The target is a dinitrogenase iron-molybdenum cofactor biosynthesis domain-containing protein from Pseudomonadota, possibly a single domain of it.

Target sequence: MKIAIAVTSSEEDAHVDRRGARAPYYLILTTDSGLSKILSNPVSQDERRVGPQAAAFLVSEGVDEVVAGDFGPKFRAELENNKITCTEMTGTASQVIDKLMS

Starting minibinder: QEARVDGVRIVIRPTEAPDRLFLFAKSEGSDEAYIIYFNRRQRRRLLRIFRALVRALEERRRRQ

Predicted complex (target, then binder):
């Protein structure tokens, strides 16, 4: 299972970002292995249509679930159209991953 | 604990889960990072994954 977590930075102490589509980074977790990587979000600074564009990026990464503090309606709708689960969580990325992998 | 190996910053620390450790690796100057979660039962499997990650980071540095 592959989960994308919207995060505020690419550092070990990163927090879950409230902005699901505009977060500067996504942490892509593969739960089978426990291996993950943090990637830059290529659309975080786009001026328009960020929700649909962020969803398209996440679809291209093959994720099954997205975790963020909040989901804008267009972002949520596009993710759900592609059968990607939207989950609202807060805290550090480490805390969230502990919950997701327990 | 934090260490630096050939421009790669490595941090190993416990998570809030009692039997889980977290390994973070990031090349200096990169916006991308790698994270591995492991516990005592996964140790051998995790060592194989870690060696693959180190090789991948070293290959990226050589291409620059």
């Amino acid at each position: 299972m592959k989960i994308a977590i919207a995060v505020t930075s690419s550092e070990e102490d990163a927090h879950v970002d409230r902005r699901g589509a505009r977060a500067p980074y996504y942490l892509i977790l593969t739960t089978d292995s426990g291996l993950s990587k943090i990637l830059s979000n290529p659309v975080s600074q786009d001026e328009r249509r960020v929700g649909p564009q962020a969803a398209a990026f996440l679809v291209s990464e093959g994720v099954d679930e997205v975790v963020a503090g909040d989901f804008g309606p267009k972002f949520r709708a596009e993710l759900e159209n592609n059968k990607i689960t939207c989950t609202e969580m807060t805290g550090t990325a480490s805390q969230v991953i502990d919950k997701l992998m327990s | 604990q934090e260490a630096r190996v050939d421009g790669v910053r490595i941090v190993i620390r416990p998570t809030e889960a009692p039997d889980r450790l977290f390994l973070f690796a990031k090349s200096e100057g990169s916006d991308e990072a790698y994270i591995i979660y492991f516990n005592r039962r996964q140790r051998r499997r995790l060592l194989r994954i870690f060696r693959a990650l180190v090789r991948a980071l070293e290959e990226r540095r050589r291409r620059q």

Nothing here was measured in an experiment: all structures and effects on binding are computational predictions.

## Design 1: A56E

With the starting binder as the template, A56E is predicted to be harmless. It adds an acid to the binder's helix, but neither version settles into a reliable position on the target, so there are no contacts to compare.

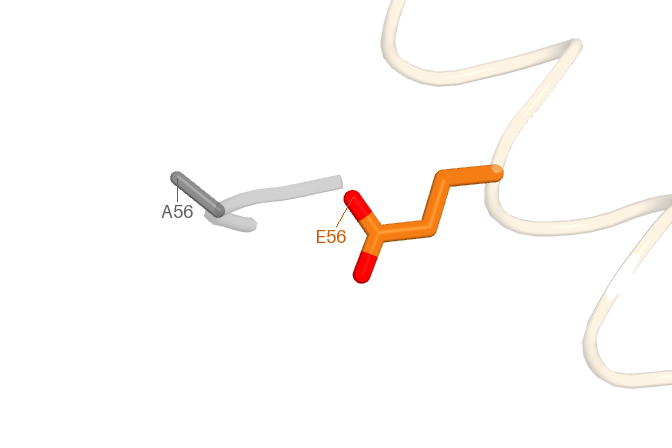
A56E, with the old binder overlaid on the new pose, the old side chain gray and the new one orange; target residues, blue in these close-ups, are too distant to appear. Each close-up shows one of several predicted models, with close polar atoms joined by dashes; the text counts only contacts that most of the models share.

## Design 2: L53I

L53I is predicted to leave binding about the same. The helix keeps a hydrophobic side chain of equal size, now branched nearer the backbone, and the binder's placement remains uncertain.

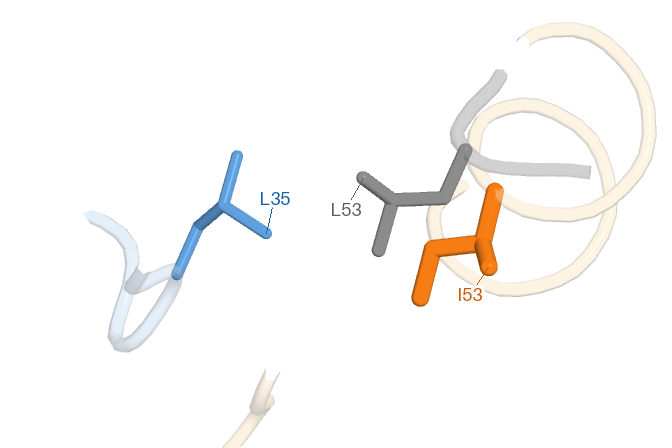
L53I, shown with target L35.

## Design 3: R9E/D31E

The R9E/D31E design is predicted to bind worse. It reverses a charge on the second strand and lengthens a loop acid. With no dependable complex before or after, contacts cannot explain the loss.

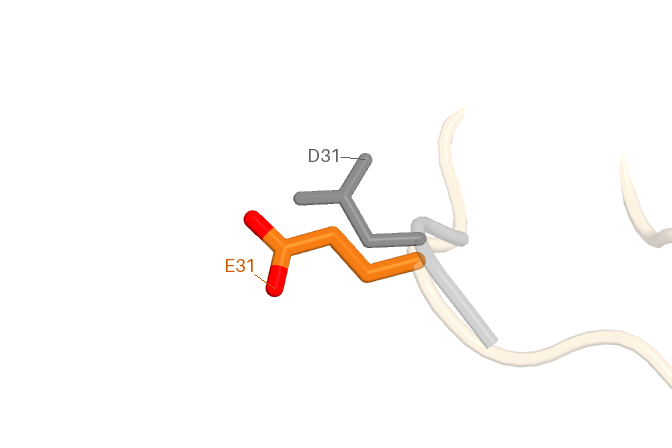
D31E, with the old binder overlaid on the new pose and no target residue near enough to draw.

## Design 4: E16L/F24L

Together, E16L/F24L is predicted to be harmful. A loop loses an acid and the third strand loses an aromatic ring. The docking is still unresolved, and neither replacement can be singled out.

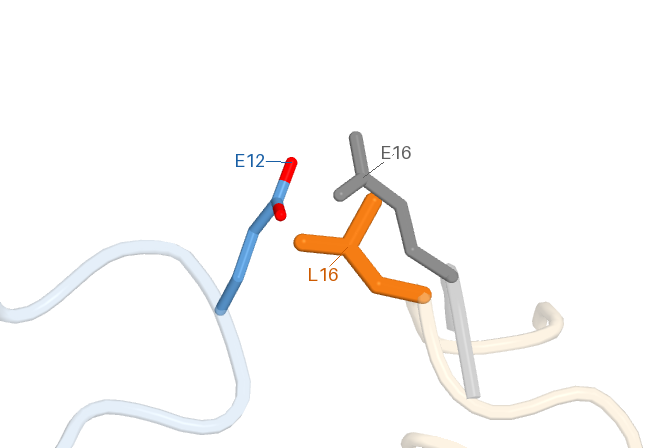
E16L near target E12, with the old binder overlaid on the new pose.

## Design 5: A33N

A33N is predicted to bind worse than the template. A larger, polar amide takes the place of a methyl group on the fourth strand, though without a trustworthy pose the cause is unclear.

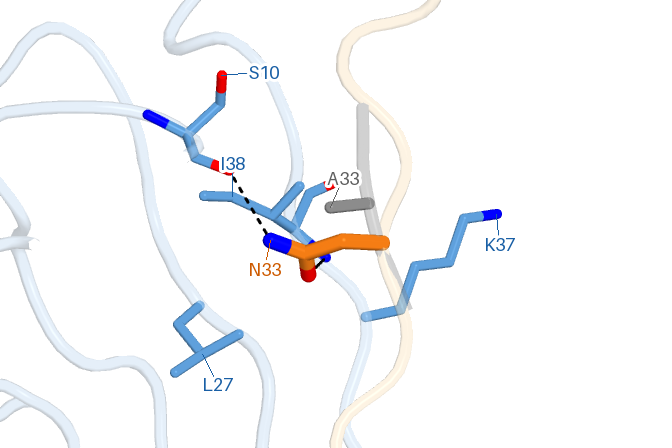
A33N, shown with target S10, L27, K37 and I38.

## Design 6: R44E

The replacement R44E is predicted to be harmless. Reversing this charge on the helix leaves the binder, as before, without a well-defined site.

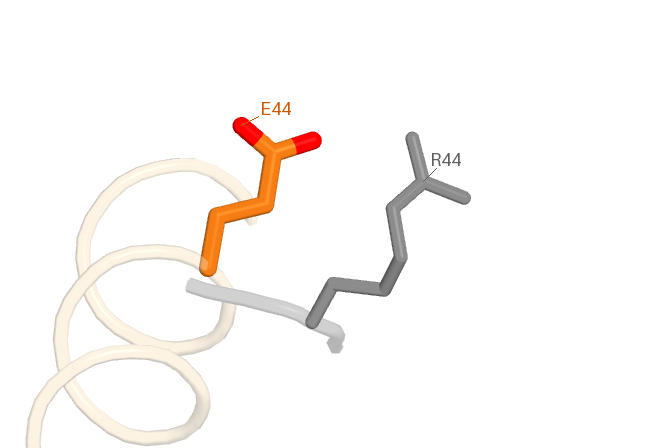
R44E, with the old binder overlaid on the new pose and no target residue in range.

## Design 7: A17R

With A17R, the binder is predicted to bind far better, and this design becomes the template. A defined complex now emerges, in which the loop arginine lies against D98 on a target helix. Alanine offers neither reach nor charge, so a long, positive side chain plausibly suits this acidic spot better. The modelled contact is one of packing, however, and a salt bridge should not be assumed.

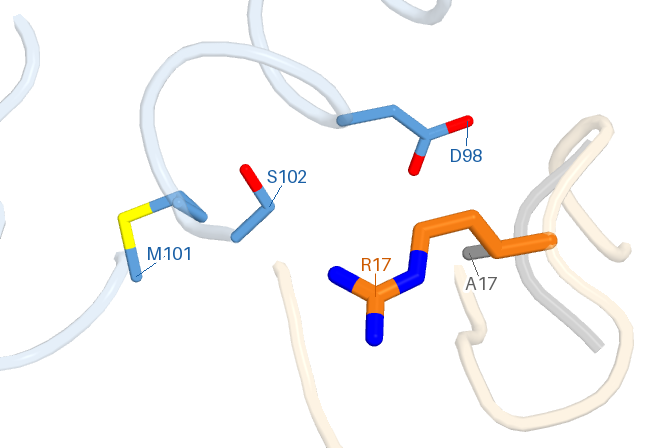
A17R, shown with target D98, M101 and S102.

## Design 8: F22D/K26A/D31E/Y37F

The combination F22D/K26A/D31E/Y37F is predicted to be very harmful. In the template, binder F22 rests on target S94, while binder K26 forms hydrogen bonds to target S10 and a salt bridge to target E11. Binder D31 hydrogen-bonds to target S10 and Y25. Binder Y37 lies against target G34, I97, D98 and M101, with a backbone hydrogen bond to G34 and another hydrogen bond to D98.

After the replacements, the complex is no longer well defined. Trading a ring for an acid, deleting a positive charge and removing the tyrosine hydroxyl could each contribute, but their effects cannot be separated.

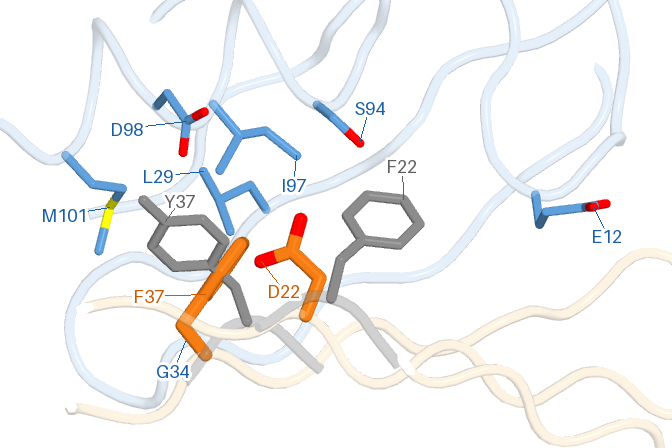
Y37F and F22D, shown with target residues including G34, S94, I97, D98 and M101.

## Design 9: A33E

On its own, A33E is predicted to bind far worse. Binder A33 pairs its backbone with that of target I38 and nestles against the same residue, joining a strand of each protein. With glutamate, the reliable pose disappears. Since asparagine was also unfavorable, the likely reason is that this junction accommodates a methyl group better than a larger, polar side chain.

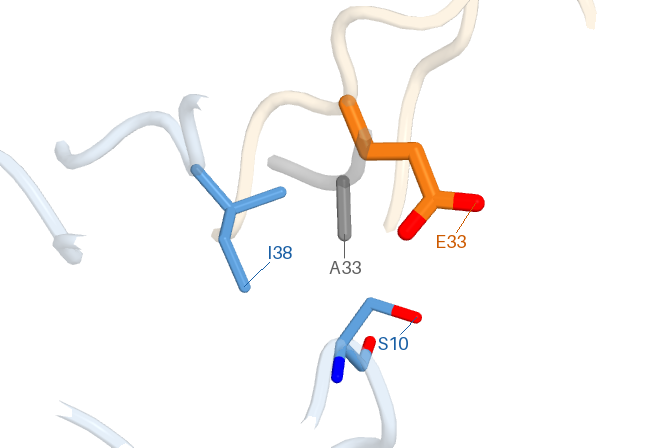
A33E, shown with target S10 and I38.

## Design 10: A56E

Repeated on the template containing R17, A56E is again predicted to be harmless. Neither alanine nor glutamate at this helix position keeps in touch with the target, which fits the lack of effect. The template stays as it is.

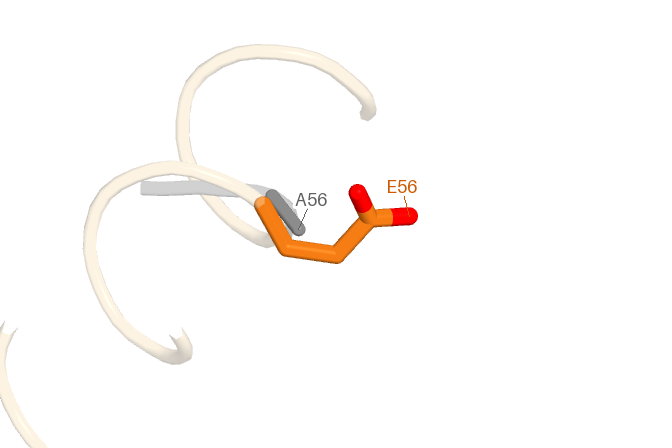
A56E, with the old binder overlaid on the new pose and no target residue close by.

## Design 11: A56E/R61A

For A56E/R61A, predicted binding is about unchanged, and the pair is not kept. Both helix positions stay clear of the target. Elsewhere, binder E16 loses a hydrogen bond to target Q95 and binder I35 parts from target L27, apparently at little cost.

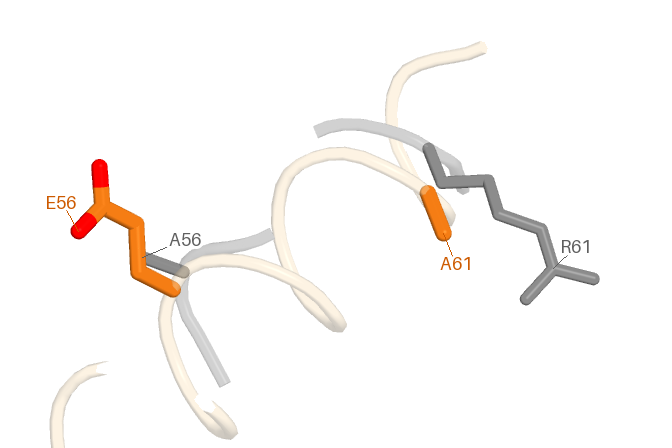
A56E and R61A, with the old binder overlaid on the new pose and no target residue near enough to show.

## Design 12: R43G/I49M

R43G/I49M is predicted to be harmless. Neither helix position makes a lasting contact before or after. Binder I35 gains a contact with target S36, but with no overall benefit the template is unchanged.

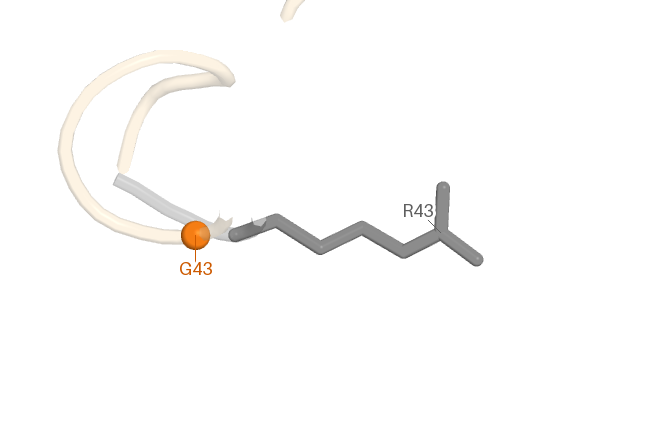
R43G, with no target residue within drawing distance.

## Design 13: F24D/K26E/D31R/A33W

The F24D/K26E/D31R/A33W design is predicted to bind much worse. In the template, binder F24 covers the target loop of S10, E11 and E12, and binder K26 pairs with E11. Binder D31 and A33 engage target Y25 and I38, respectively.

The new binder has no dependable placement. Putting two acids beside an acidic loop probably causes repulsion, while arginine changes the hydrogen bonding available at 31 and tryptophan may crowd the strand junction. Any of these could be responsible.

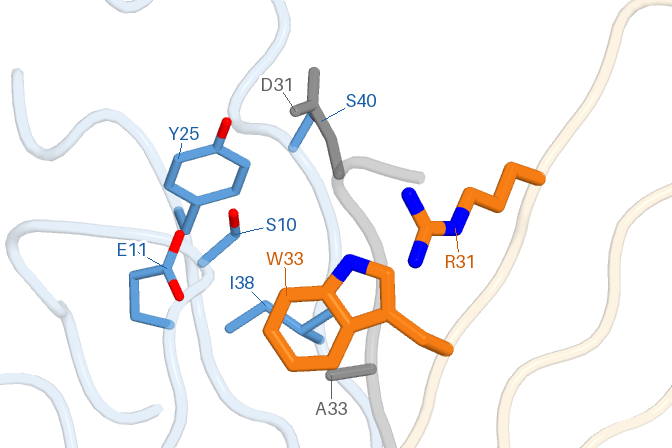
A33W and D31R, shown with target S10, E11, Y25, I38 and S40.

## Design 14: T15S/D31E/Q42E/I49M

As a group, T15S/D31E/Q42E/I49M is predicted to be helpful, and all four enter the template. Binder S15 keeps threonine's hydrogen bond to target D98 but gives up the packing against it. Binder E31 retains the backbone hydrogen bond to target S10 and still touches target Y25, while its other hydrogen bond shifts from Y25 to target S40, perhaps through its longer reach. Binder positions 42 and 49 make no persistent contact.

Elsewhere, binder F22 gains packing against target I97, binder I35 loses it with target L27 and I38, and binder E16 comes close to the like-charged target D98. No one replacement can take the credit. Still, D31E is evidently tolerated, suggesting that its companions caused the losses in designs 3 and 8.

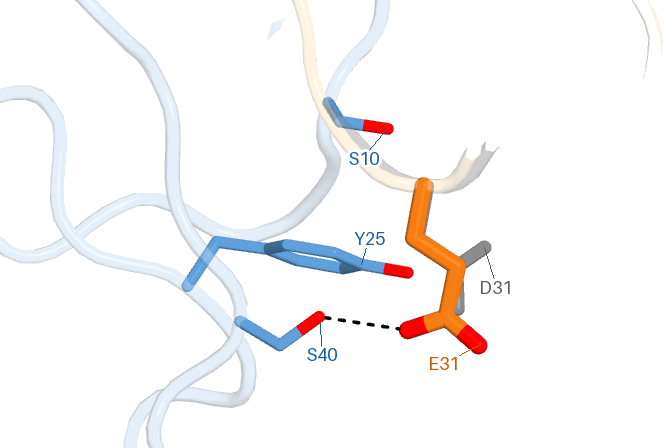
D31E, shown with target S10, Y25 and S40.

## Design 15: R60E

R60E is predicted to bind better and is carried forward. Neither side chain at this helix position engages the target, so the effect appears indirect. Binder Y34 now meets target L35 and binder M49 meets target S33, while binder Y37 loses its packing against target G34. An acid might ease repulsion within the arginine-rich helix, but the contacts do not establish this.

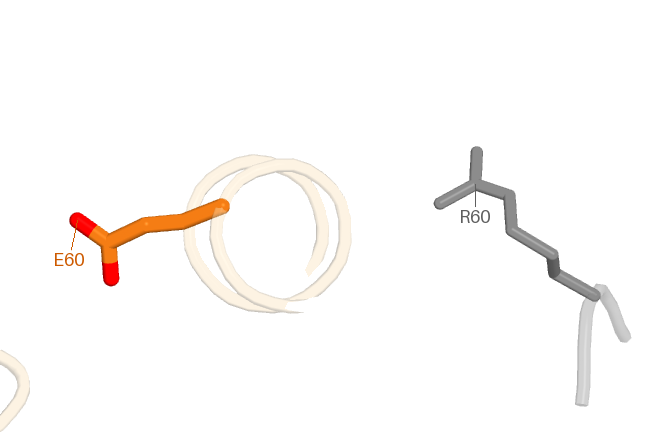
R60E, with the old binder overlaid on the new pose and no target residue in view.

## Design 16: L21A/S30L

The pair L21A/S30L is predicted to be helpful and joins the template. Position 21 on the third strand shrinks and loop position 30 becomes hydrophobic, yet neither holds a contact with the target in either form. Binder E16 loses a backbone hydrogen bond to target D98. These contacts do not account for the gain.

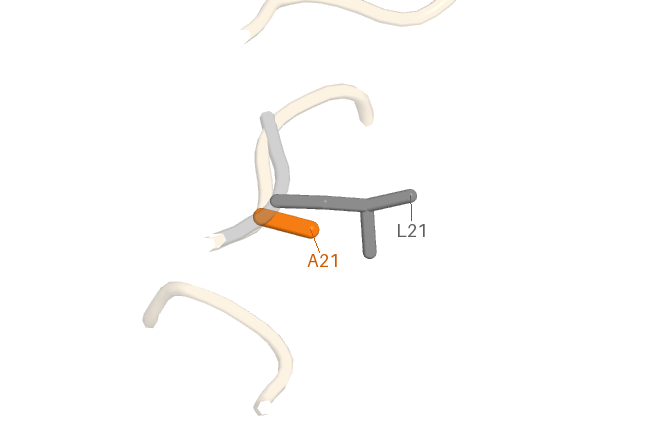
L21A, with no target residue close enough to appear.

## Design 17: K26A/E31K/M49L/A52V

K26A/E31K/M49L/A52V is predicted to be strongly harmful. All four positions lose their hold on the target. Binder K26 gives up its hydrogen bond to target S10 and its salt bridge to target E11, and binder position 31 loses hydrogen bonds to target S10 and S40. On the binder's helix, L49 and V52 fail to reproduce the contacts with target S33 and L35, respectively.

Binder I35 also leaves target L27, and renewed contacts between binder Y37 and target G34 do not compensate. Dismantling the polar network around target S10 is a plausible cause, although the helix replacements may share in it.

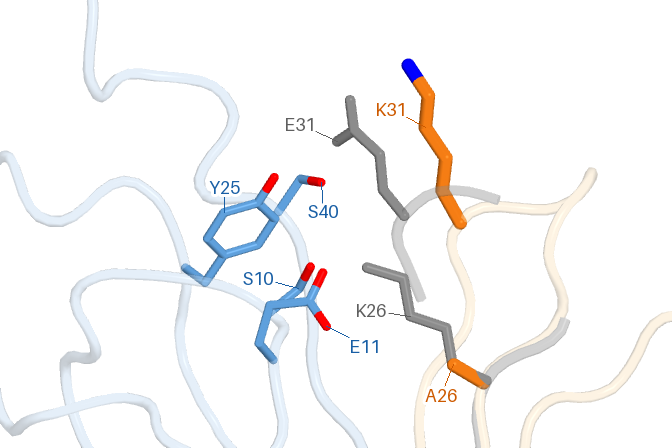
E31K and K26A, shown with target S10, E11, Y25 and S40.

## Design 18: F22R

With F22R alone, the binder is predicted to bind far worse. The phenylalanine lies against S94, I97 and D98 of the target helix, whereas arginine touches target E12 instead. The binder's R9 loses its salt bridge to E12, and binder F24 loses target S10 while gaining target I38.

The helix patch seems to need a broad, nonpolar face, which also fits the result for the design containing F22D. Nearby target acids are not enough to make arginine suitable.

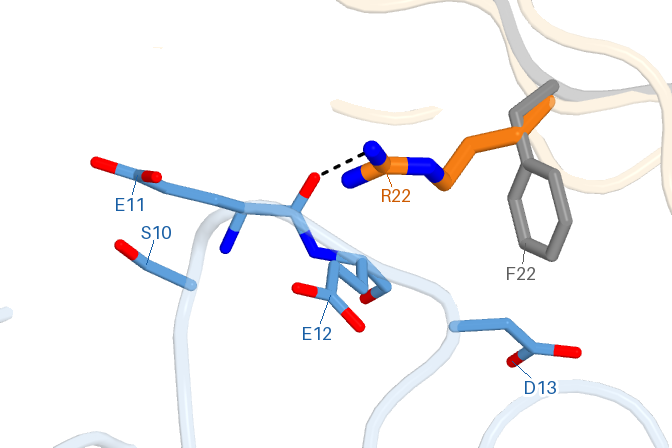
F22R with target S10, E11, E12 and D13, the old binder overlaid on the new pose.

## What the target favors

The best binder is design 16, which carries T15S/A17R/L21A/S30L/D31E/Q42E/I49M/R60E. It is predicted to bind far better than the start, through a confidently modelled interface.

Final sequence: QEARVDGVRIVIRPSERPDRAFLFAKSEGLEEAYIIYFNRRERRRLLRMFRALVRALEEERRRQ

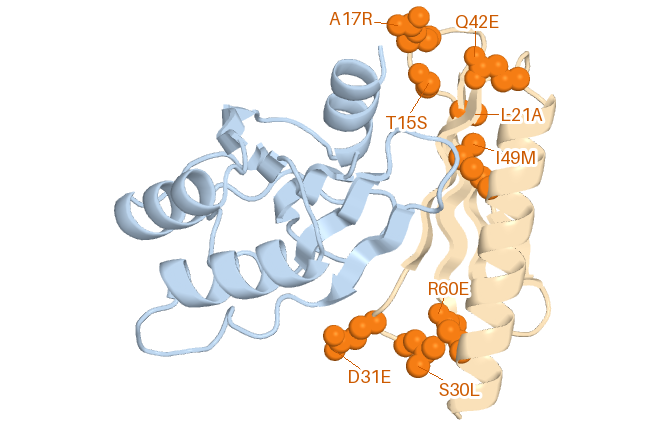
The whole final complex, with the target pale blue, the binder pale orange and side chains that differ from the start as orange spheres.

Along the target helix, the predictions favor aromatic side chains at binder positions 22 and 37, covering I97 and its neighbors, with binder S15 and Y37 hydrogen-bonding to target D98. Arginine at binder position 17 gives the largest predicted gain, although in the final complex it rests against target S102 rather than D98.

At the target's acidic loop, the favored arrangement has binder R9 paired with E11 and E12, binder K26 with E11, and binder F24 lying across the loop. An acid at binder position 31 hydrogen-bonds to target S40, and its backbone to target S10. Support for these choices comes from contacts and grouped replacements.

Between these regions, the predictions favor a small side chain at binder position 33, where the backbones of binder A33 and I35 pair with target I38 and S36. Binder Y34, I36, A52 and L53 surround target L35 with largely nonpolar surface.

The predictions argue most clearly against a charge at binder position 22 or a larger side chain at 33. They also disfavor combinations that remove binder F24 or K26 or put a positive charge at 31. Outlying helix positions such as 56 and 61 appear tolerant, though position 60 shows that a residue need not touch the target to influence predicted binding.